The binder covers a face of β-sheet and its neighbouring loops on small ribosomal subunit protein bS6, from an unclassified member of Candidatus Omnitrophota. This surface mixes hydrophobic side chains with charged ones.

The target's sequence: MKKYEGLFILKPNLSDEEYGKLTAAVVEVITKNGGKVDGKEEMGTKDLAYPIKKEKKGRYFLVYFTAEPQSITAIERLYKINESVLRAVIFIHEVPA

The starting design, a helical minibinder of 90 residues: QERLERLFRRFLRNLRSTLERIRRERGEPPSGYGGAPSLKEVALKAAAFVDVARRLPPEEGVRELKRRLPEFSEEALRQHYEQALALVQQ

Co-folded model of the target and the binder:
């Protein structure tokens, strides 16, 4: 297993309840695919460099997790079909040897 | 859309590399998740460059970024400003 950092740019203008369900869904994609969430951070709403799905702003959510490298592609695919996840960027945490 | 995603990932990767270099040059201890600059820090810096590139032309933008991010060299500020500008002009 490897350590990953995920930056999730989420749909803005959600109620607190809707946002809570969305972040829980983001975490669930990781755990359902054998990952372990090590931490989460919220960074608030920021302007996007370019519009995504007609949104000019996005709500930034960070997840630190451990997962098998072969599961990352499936995880990313599941985020792409979620209309409330504007962008998912997953970087492997480990530095090259 | 795939082109923009590649440009965005490259922008973040380049920022991460610059932050790693700055930390090494200053002798700062490793930080973030596992010692590299965290994606949180990279995202915060990226948002600053995007914010400035959206609002200010190059000369004013780099000057403002130097005030906000004094740890960056002027060359790095121009590099990352230009990459952010390419994204915001899409």

Nothing here is measured: every structure and every change in binding is a computed prediction. Each mutant is compared with its parent, the best design so far. Target residues are marked as such, and all others belong to the binder.

## Mutant 1

Q: Would R to Y at position 13 make the binder hold the target any differently?

A: No, predicted binding is essentially unchanged. In helix 1, R13 only grazes target F91, whereas Y13 rests against it. Elsewhere, Y33 loses target H93 and A43 loses target Y60, which may offset the gain. The starting design remains the parent.

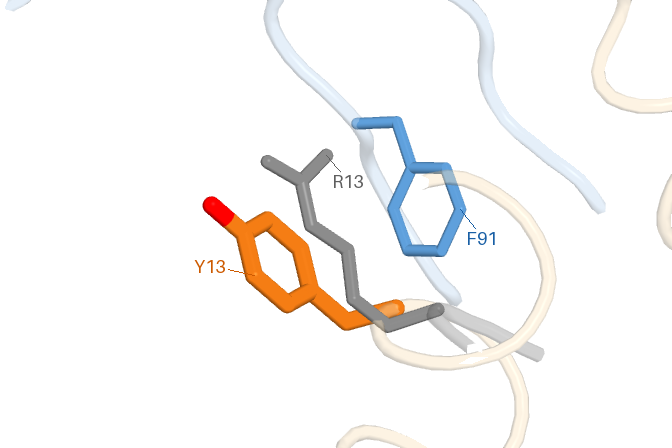
R to Y at position 13 beside target F91, with the old side chain gray, the new one orange and the target blue. Throughout, dashed lines are the polar contacts of just the one model drawn; the description keeps to bonds found in a majority of the models.

## Mutant 2

Q: How do E to D at position 5, R to L at position 9 and A to Y at position 36 change binding?

A: They boost predicted binding. In helix 1, E5 simply lies against target R87, while the shorter D5 adds a salt bridge to it and a hydrogen bond to target Y50. Position 9 trades a hydrogen bond to the backbone of target A88 for hydrophobic contact with target V89. In the loop, A36 skims target H93, whereas Y36 leans on target P96. No swap can be credited alone, and all three pass into the new parent.

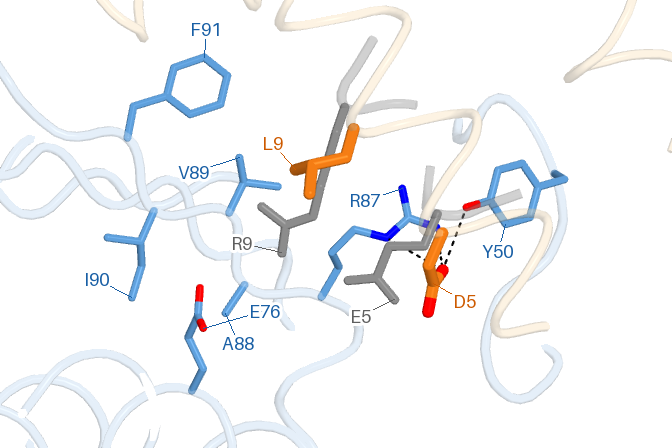
E to D at position 5 and R to L at position 9, near target Y50, R87, A88 and V89.

## Mutant 3

Q: Could you help me understand how V to I at position 62 affects recognition of the target?

A: Modelled recognition looks much the same. Neither side chain at this helix 3 site makes lasting contact with the target. A salt bridge appears between R16 and target E5 without evident benefit, and the parent stays.

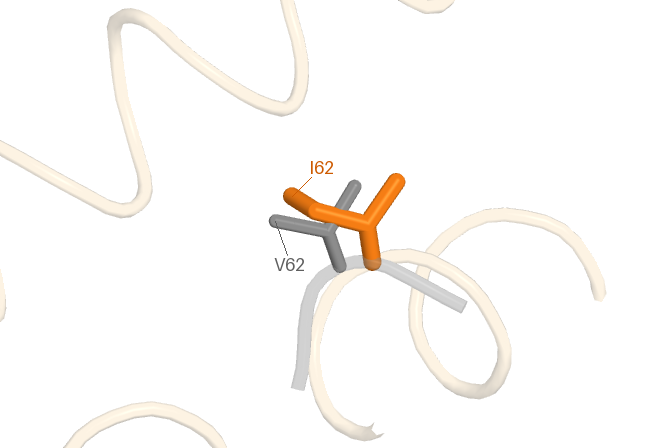
V to I at position 62, with no target residue near enough to draw.

## Mutant 4

Q: On the current parent, does R to Y at position 13 improve complementarity?

A: No, computed binding is about level. R13 already sits against target F91 here, and tyrosine takes over the same job. Added contacts of Y33 with target E5 and V42 with target F91 make no clear difference, so the swap is not kept.

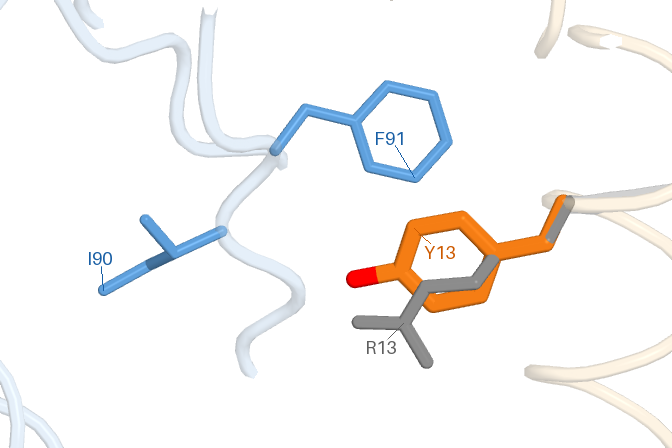
R to Y at position 13, with target I90 and F91.

## Mutant 5

Q: How does the mutant with A to Q at position 47 compare with the parent in affinity?

A: It is predicted to outperform the parent. A47, in helix 2, has no stable partner on the target. Q47 lies along target K46 and hydrogen-bonds to the backbone of target D47, so its length and amide tip probably bridge a gap that alanine cannot. This mutant becomes the parent.

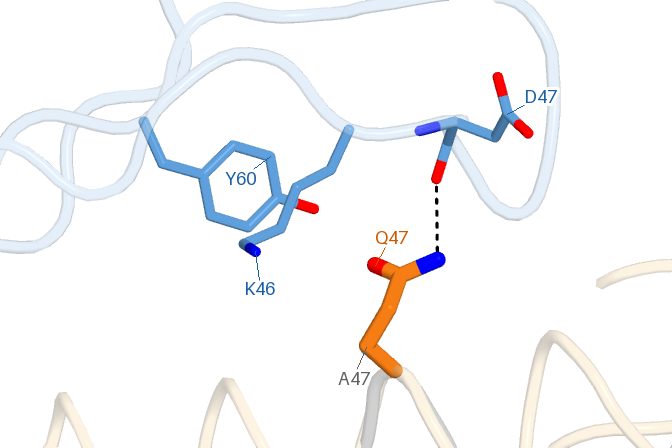
A to Q at position 47, with target K46, D47 and Y60.

## Mutant 6

Q: Would F to L at position 8 alter how tightly the binder holds on?

A: Yes, it is expected to bind more weakly. From helix 1, F8 presses against target Y50 and R87, which L8 hardly reaches. L4 and D5 also lose hydrogen bonds to target Y50. A broad aromatic ring probably suits the flat tyrosine and arginine groups better than leucine does. F8 stays.

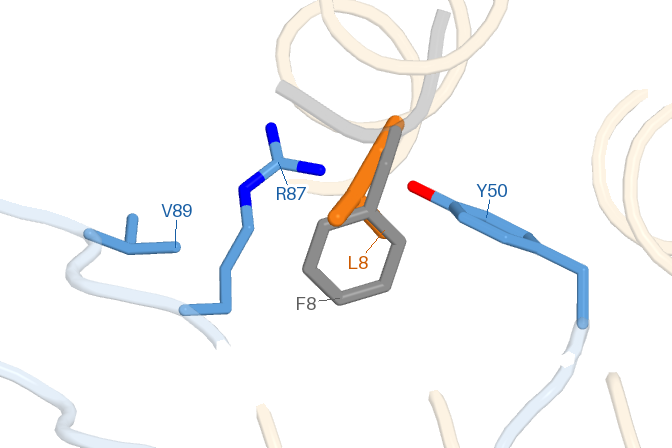
F to L at position 8, with target Y50, R87 and V89.

## Mutant 7

Q: What do E to L at position 20, Y to I at position 33 and A to E at position 43 do to binding?

A: They erode it in the prediction. Loop residue Y33 touches target D38, Y64 and H93, with a backbone hydrogen bond to the last, and I33 keeps none of this. In helix 1, position 20 goes from no lasting contact to brushing target P96. In helix 2, E43 adds target L7 and Y60 to alanine's contact with target M43, while Q47 loses its hydrogen bond. The lost tyrosine is a plausible cause, though it is not isolated. The parent stands.

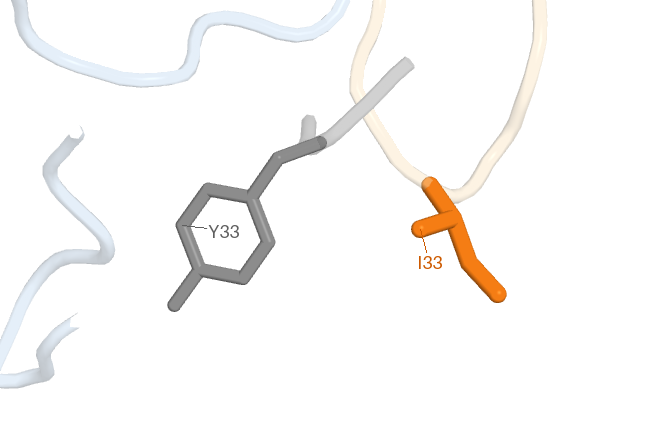
Y to I at position 33, with the old binder laid onto the new pose and no target residue close enough to draw.

## Mutant 8

Q: What happens to recognition with G to A at position 34, L to I at position 39 and V to A at position 88?

A: Predicted recognition suffers. L39, in helix 2, nestles among target E5, G6, L7, L62 and F91. Isoleucine, which branches nearer the backbone, gains target V89 but gives up target G6 and L62. In helix 4, A88 scarcely meets target A49, where valine rests. These losses may outweigh the gain in the loop, where A34 contacts target K3 and H93 and glycine only grazes the latter. None of the swaps is kept.

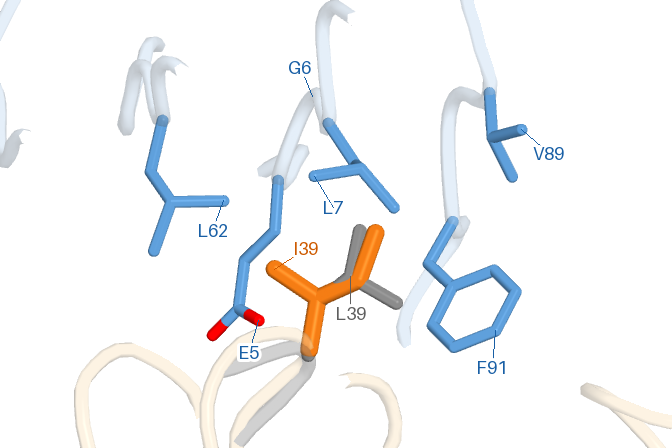
L to I at position 39, among target E5, G6, L7, L62, V89 and F91.

## Mutant 9

Q: Do R to Y at position 13 and R to Y at position 23 improve the fit at the interface?

A: Yes, modelled binding improves. Y13 keeps arginine's contact with target F91, reaches target V95 and P96, and hydrogen-bonds to the backbone of target I92. D5 and Y33 gain backbone hydrogen bonds to target Y50 and E5, respectively. Position 23, also in helix 1, has no settled contact before or after. Y13 looks like the explanation, yet alone it is neutral on earlier parents, so Y23 or the changed background may matter. Both swaps enter the new parent.

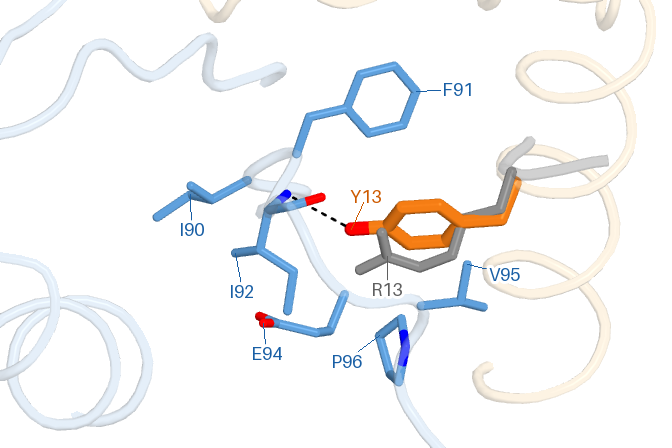
R to Y at position 13, near target F91, I92, V95 and P96.

## Mutant 10

Q: With L to Y at position 4 and K to R at position 40, how does affinity compare with the parent's?

A: Predicted affinity falls short. In helix 1, Y4 keeps leucine's contact and backbone hydrogen bond with target Y50. In helix 2, R40 keeps lysine's salt bridge to target E41 and its contacts with target M43 and L62. Such similar contacts explain little, although Y13, Y33 and Y36 lose touch with target P96, F65 and I92, respectively. The parent is retained.

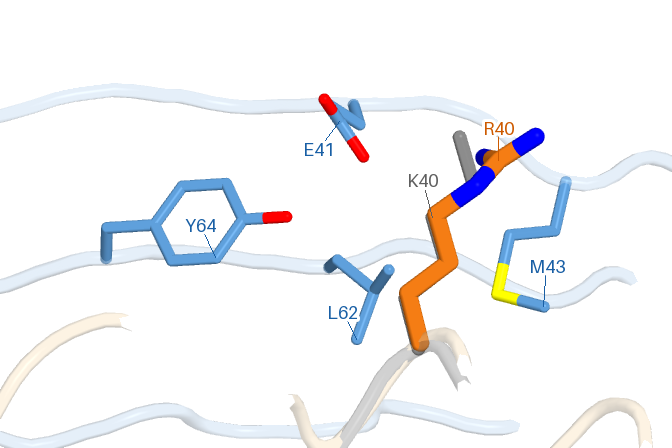
K to R at position 40, with target E41, M43, L62 and Y64.

## Mutant 11

Q: Would A to M at position 43 leave binding any different from the parent's?

A: Yes, computed binding is far weaker. A43 lightly touches target L7 and M43, while the new methionine lodges against target L7 and Y60. Meanwhile Q47 loses target K46, Y36 loses target I92, and D5 loses its backbone hydrogen bond to target Y50. Accommodating methionine may shift the binder at the expense of other sites. A43 stays.

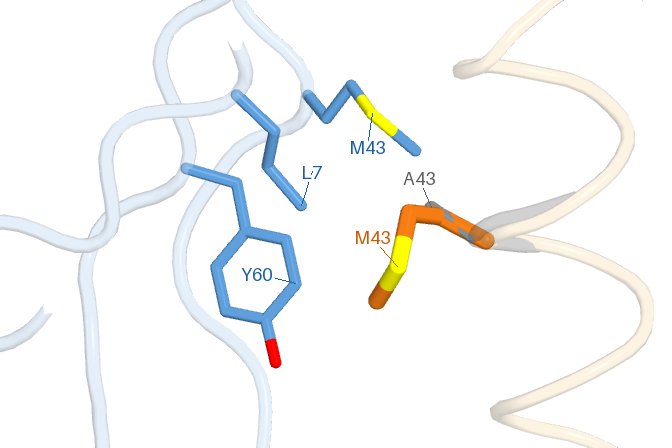
A to M at position 43, with target L7, M43 and Y60.

## Mutant 12

Q: Briefly, how do Y to F at position 33 and L to I at position 44 change binding?

A: They weaken predicted binding. Lacking a hydroxyl, F33 touches target Y64 and H93 but loses tyrosine's hydrogen bond to target D38, its backbone bond to target E5 and its contacts with target K3 and F65. In helix 2, I44 meets target M43 just as leucine does. This points to the hydroxyl without proving its role. Both swaps are dropped.

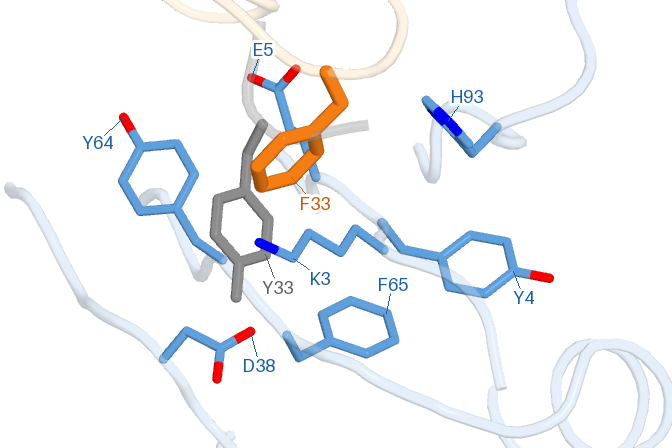
Y to F at position 33, near target K3, E5, D38, Y64, F65 and H93.

## Mutant 13

Q: Can you explain the effect of G to F at position 32 on recognition?

A: Recognition is predicted to suffer. G32 skims target E5, and F32 finds no steady partner. Y33 and Y36 gain contacts, but D5 and Y13 lose hydrogen bonds. Glycine may permit a loop shape that phenylalanine disfavors, and the parent keeps it.

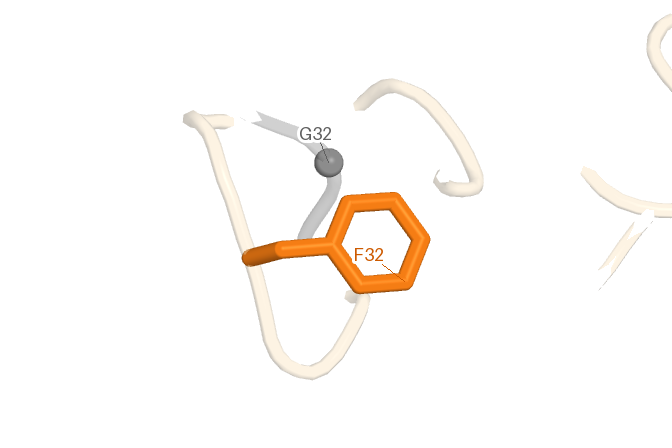
G to F at position 32, with the old binder overlaid on the new pose and no target residue within drawing range.

## Mutant 14

Q: Do R to K at position 16 and L to Q at position 39 improve complementarity?

A: No, modelled binding worsens greatly. In helix 1, K16 still meets target F91 but lacks arginine's hydrogen bond to the backbone of target I92. Q39 retains most of leucine's contacts, loses target G6 and hydrogen-bonds to the backbone of target V89. That bond may not repay the cost of burying a polar amide among hydrophobic residues, though either swap could be responsible. Neither is carried forward.

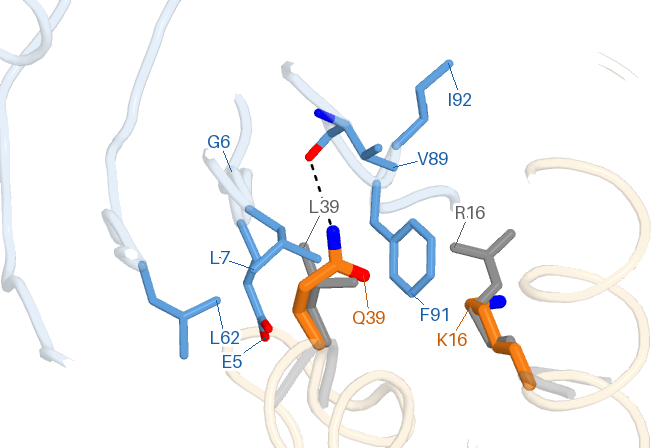
R to K at position 16 and L to Q at position 39, near target G6, L7, L62, V89, F91 and I92.

## Mutant 15

Q: How does the mutant with only A to E at position 43 compare with the parent in affinity?

A: Its predicted affinity closely matches the parent's. E43 settles against target L7 and Y60, where alanine only brushes target L7 and M43, while D5 and Q47 lose hydrogen bonds. Methionine reaches the same partners and fares far worse, so size alone is not the issue, and the contacts leave the difference unexplained. The parent is unchanged.

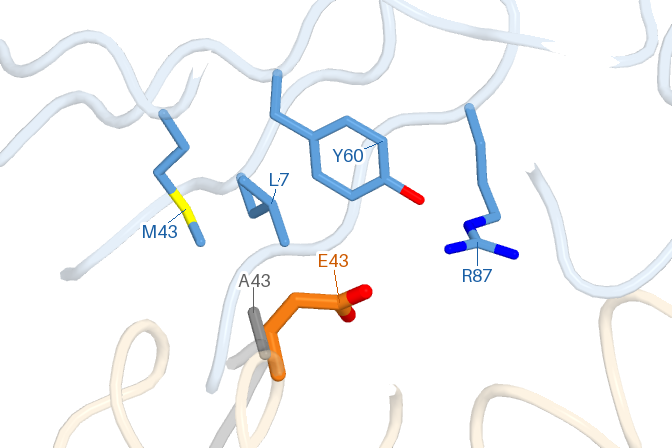
A to E at position 43, with target L7, M43, Y60 and R87.

## Mutant 16

Q: Would L to V at position 9 and L to W at position 39 change the strength of binding?

A: Yes, it is expected to be much weaker. V9 loses leucine's faint contacts with target V89 and P96. W39 holds on to target E5 and F91 but no longer meets target G6, L7 or L62. Tryptophan may be too bulky to sit where leucine does, although its effect is not isolated. The parent stays.

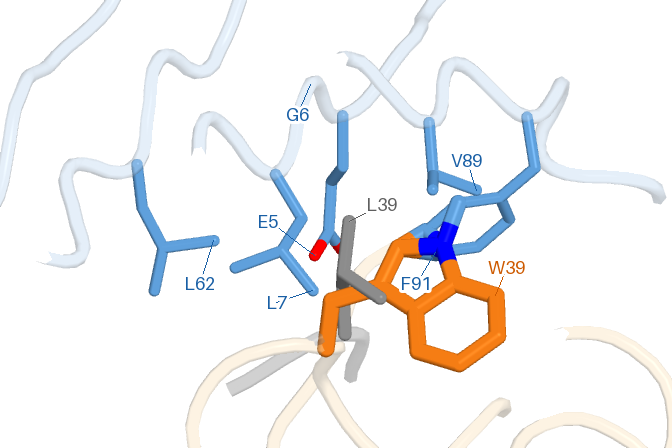
L to W at position 39, among target E5, G6, L7, L62, V89 and F91.

## Mutant 17

Q: In short, what do F to Y at position 8, L to F at position 9 and V to L at position 88 do to binding?

A: They erode computed binding. Y8 keeps target R87 but exchanges target Y50 for target I9 and V89. F9 lies against target V89 and F91, more fully engaged than leucine, and L88 meets target A49 as valine does. D5 and Y13 lose hydrogen bonds. As with L8, a looser hold on target Y50 may contribute, but no single swap can be blamed. None is kept.

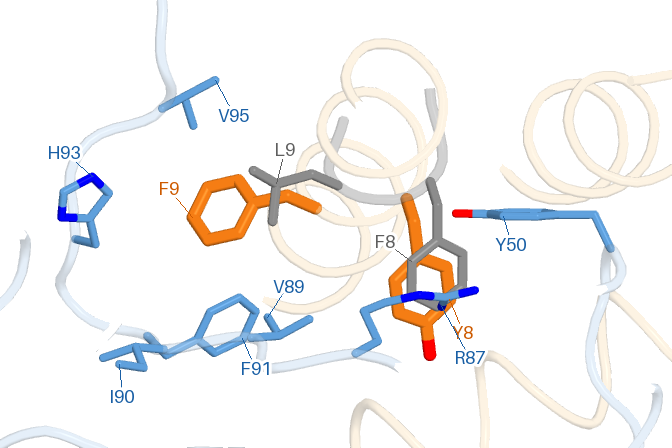
F to Y at position 8 and L to F at position 9, near target Y50, R87, V89 and F91.

## What the target wants

The best design overall is mutant 9, predicted to bind far better than the start, with a confidently modelled interface. It carries E to D at position 5, R to L at position 9, R to Y at positions 13 and 23, A to Y at position 36 and A to Q at position 47.

Its sequence: QERLDRLFLRFLYNLRSTLERIYRERGEPPSGYGGYPSLKEVALKAQAFVDVARRLPPEEGVRELKRRLPEFSEEALRQHYEQALALVQQ

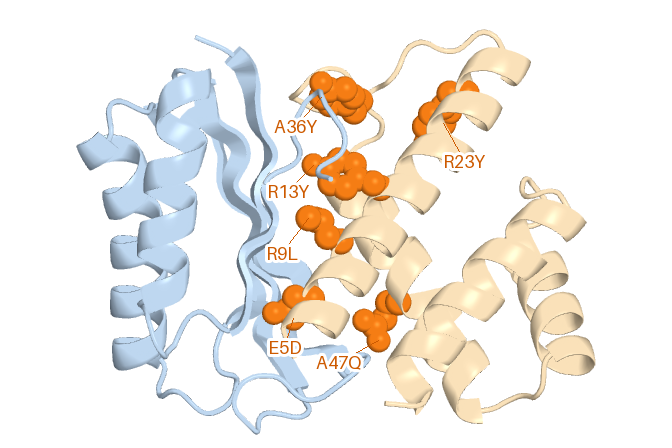
The whole final complex, with the target pale blue, the binder pale orange and the side chains that differ from the start as orange spheres.

The predictions favor a snug hydrophobic centre bordered by aromatic and polar contacts. L39 fits the sheet around target L7, L62 and F91, and L12, Y13, R16 and V42 also gather on target F91. Around them, Y13 and R16 hydrogen-bond to the backbone of target I92, Y33 bonds to target D38, Y36 rests on target I92 and H93, and K40 pairs with target E41. At target Y50 and R87, the preferred partners are aromatic F8 and the short acid D5, while the amide of Q47 reaches the backbone of target D47.

Single swaps give the clearest support for F8, G32 and Q47, and argue against leucine at 8, phenylalanine at 32 and especially methionine at 43, where glutamate is tolerated. With less certainty, because the swaps come in groups, the predictions also disfavor replacing Y33 with isoleucine or phenylalanine, or L39 with a β-branched, polar or much larger side chain.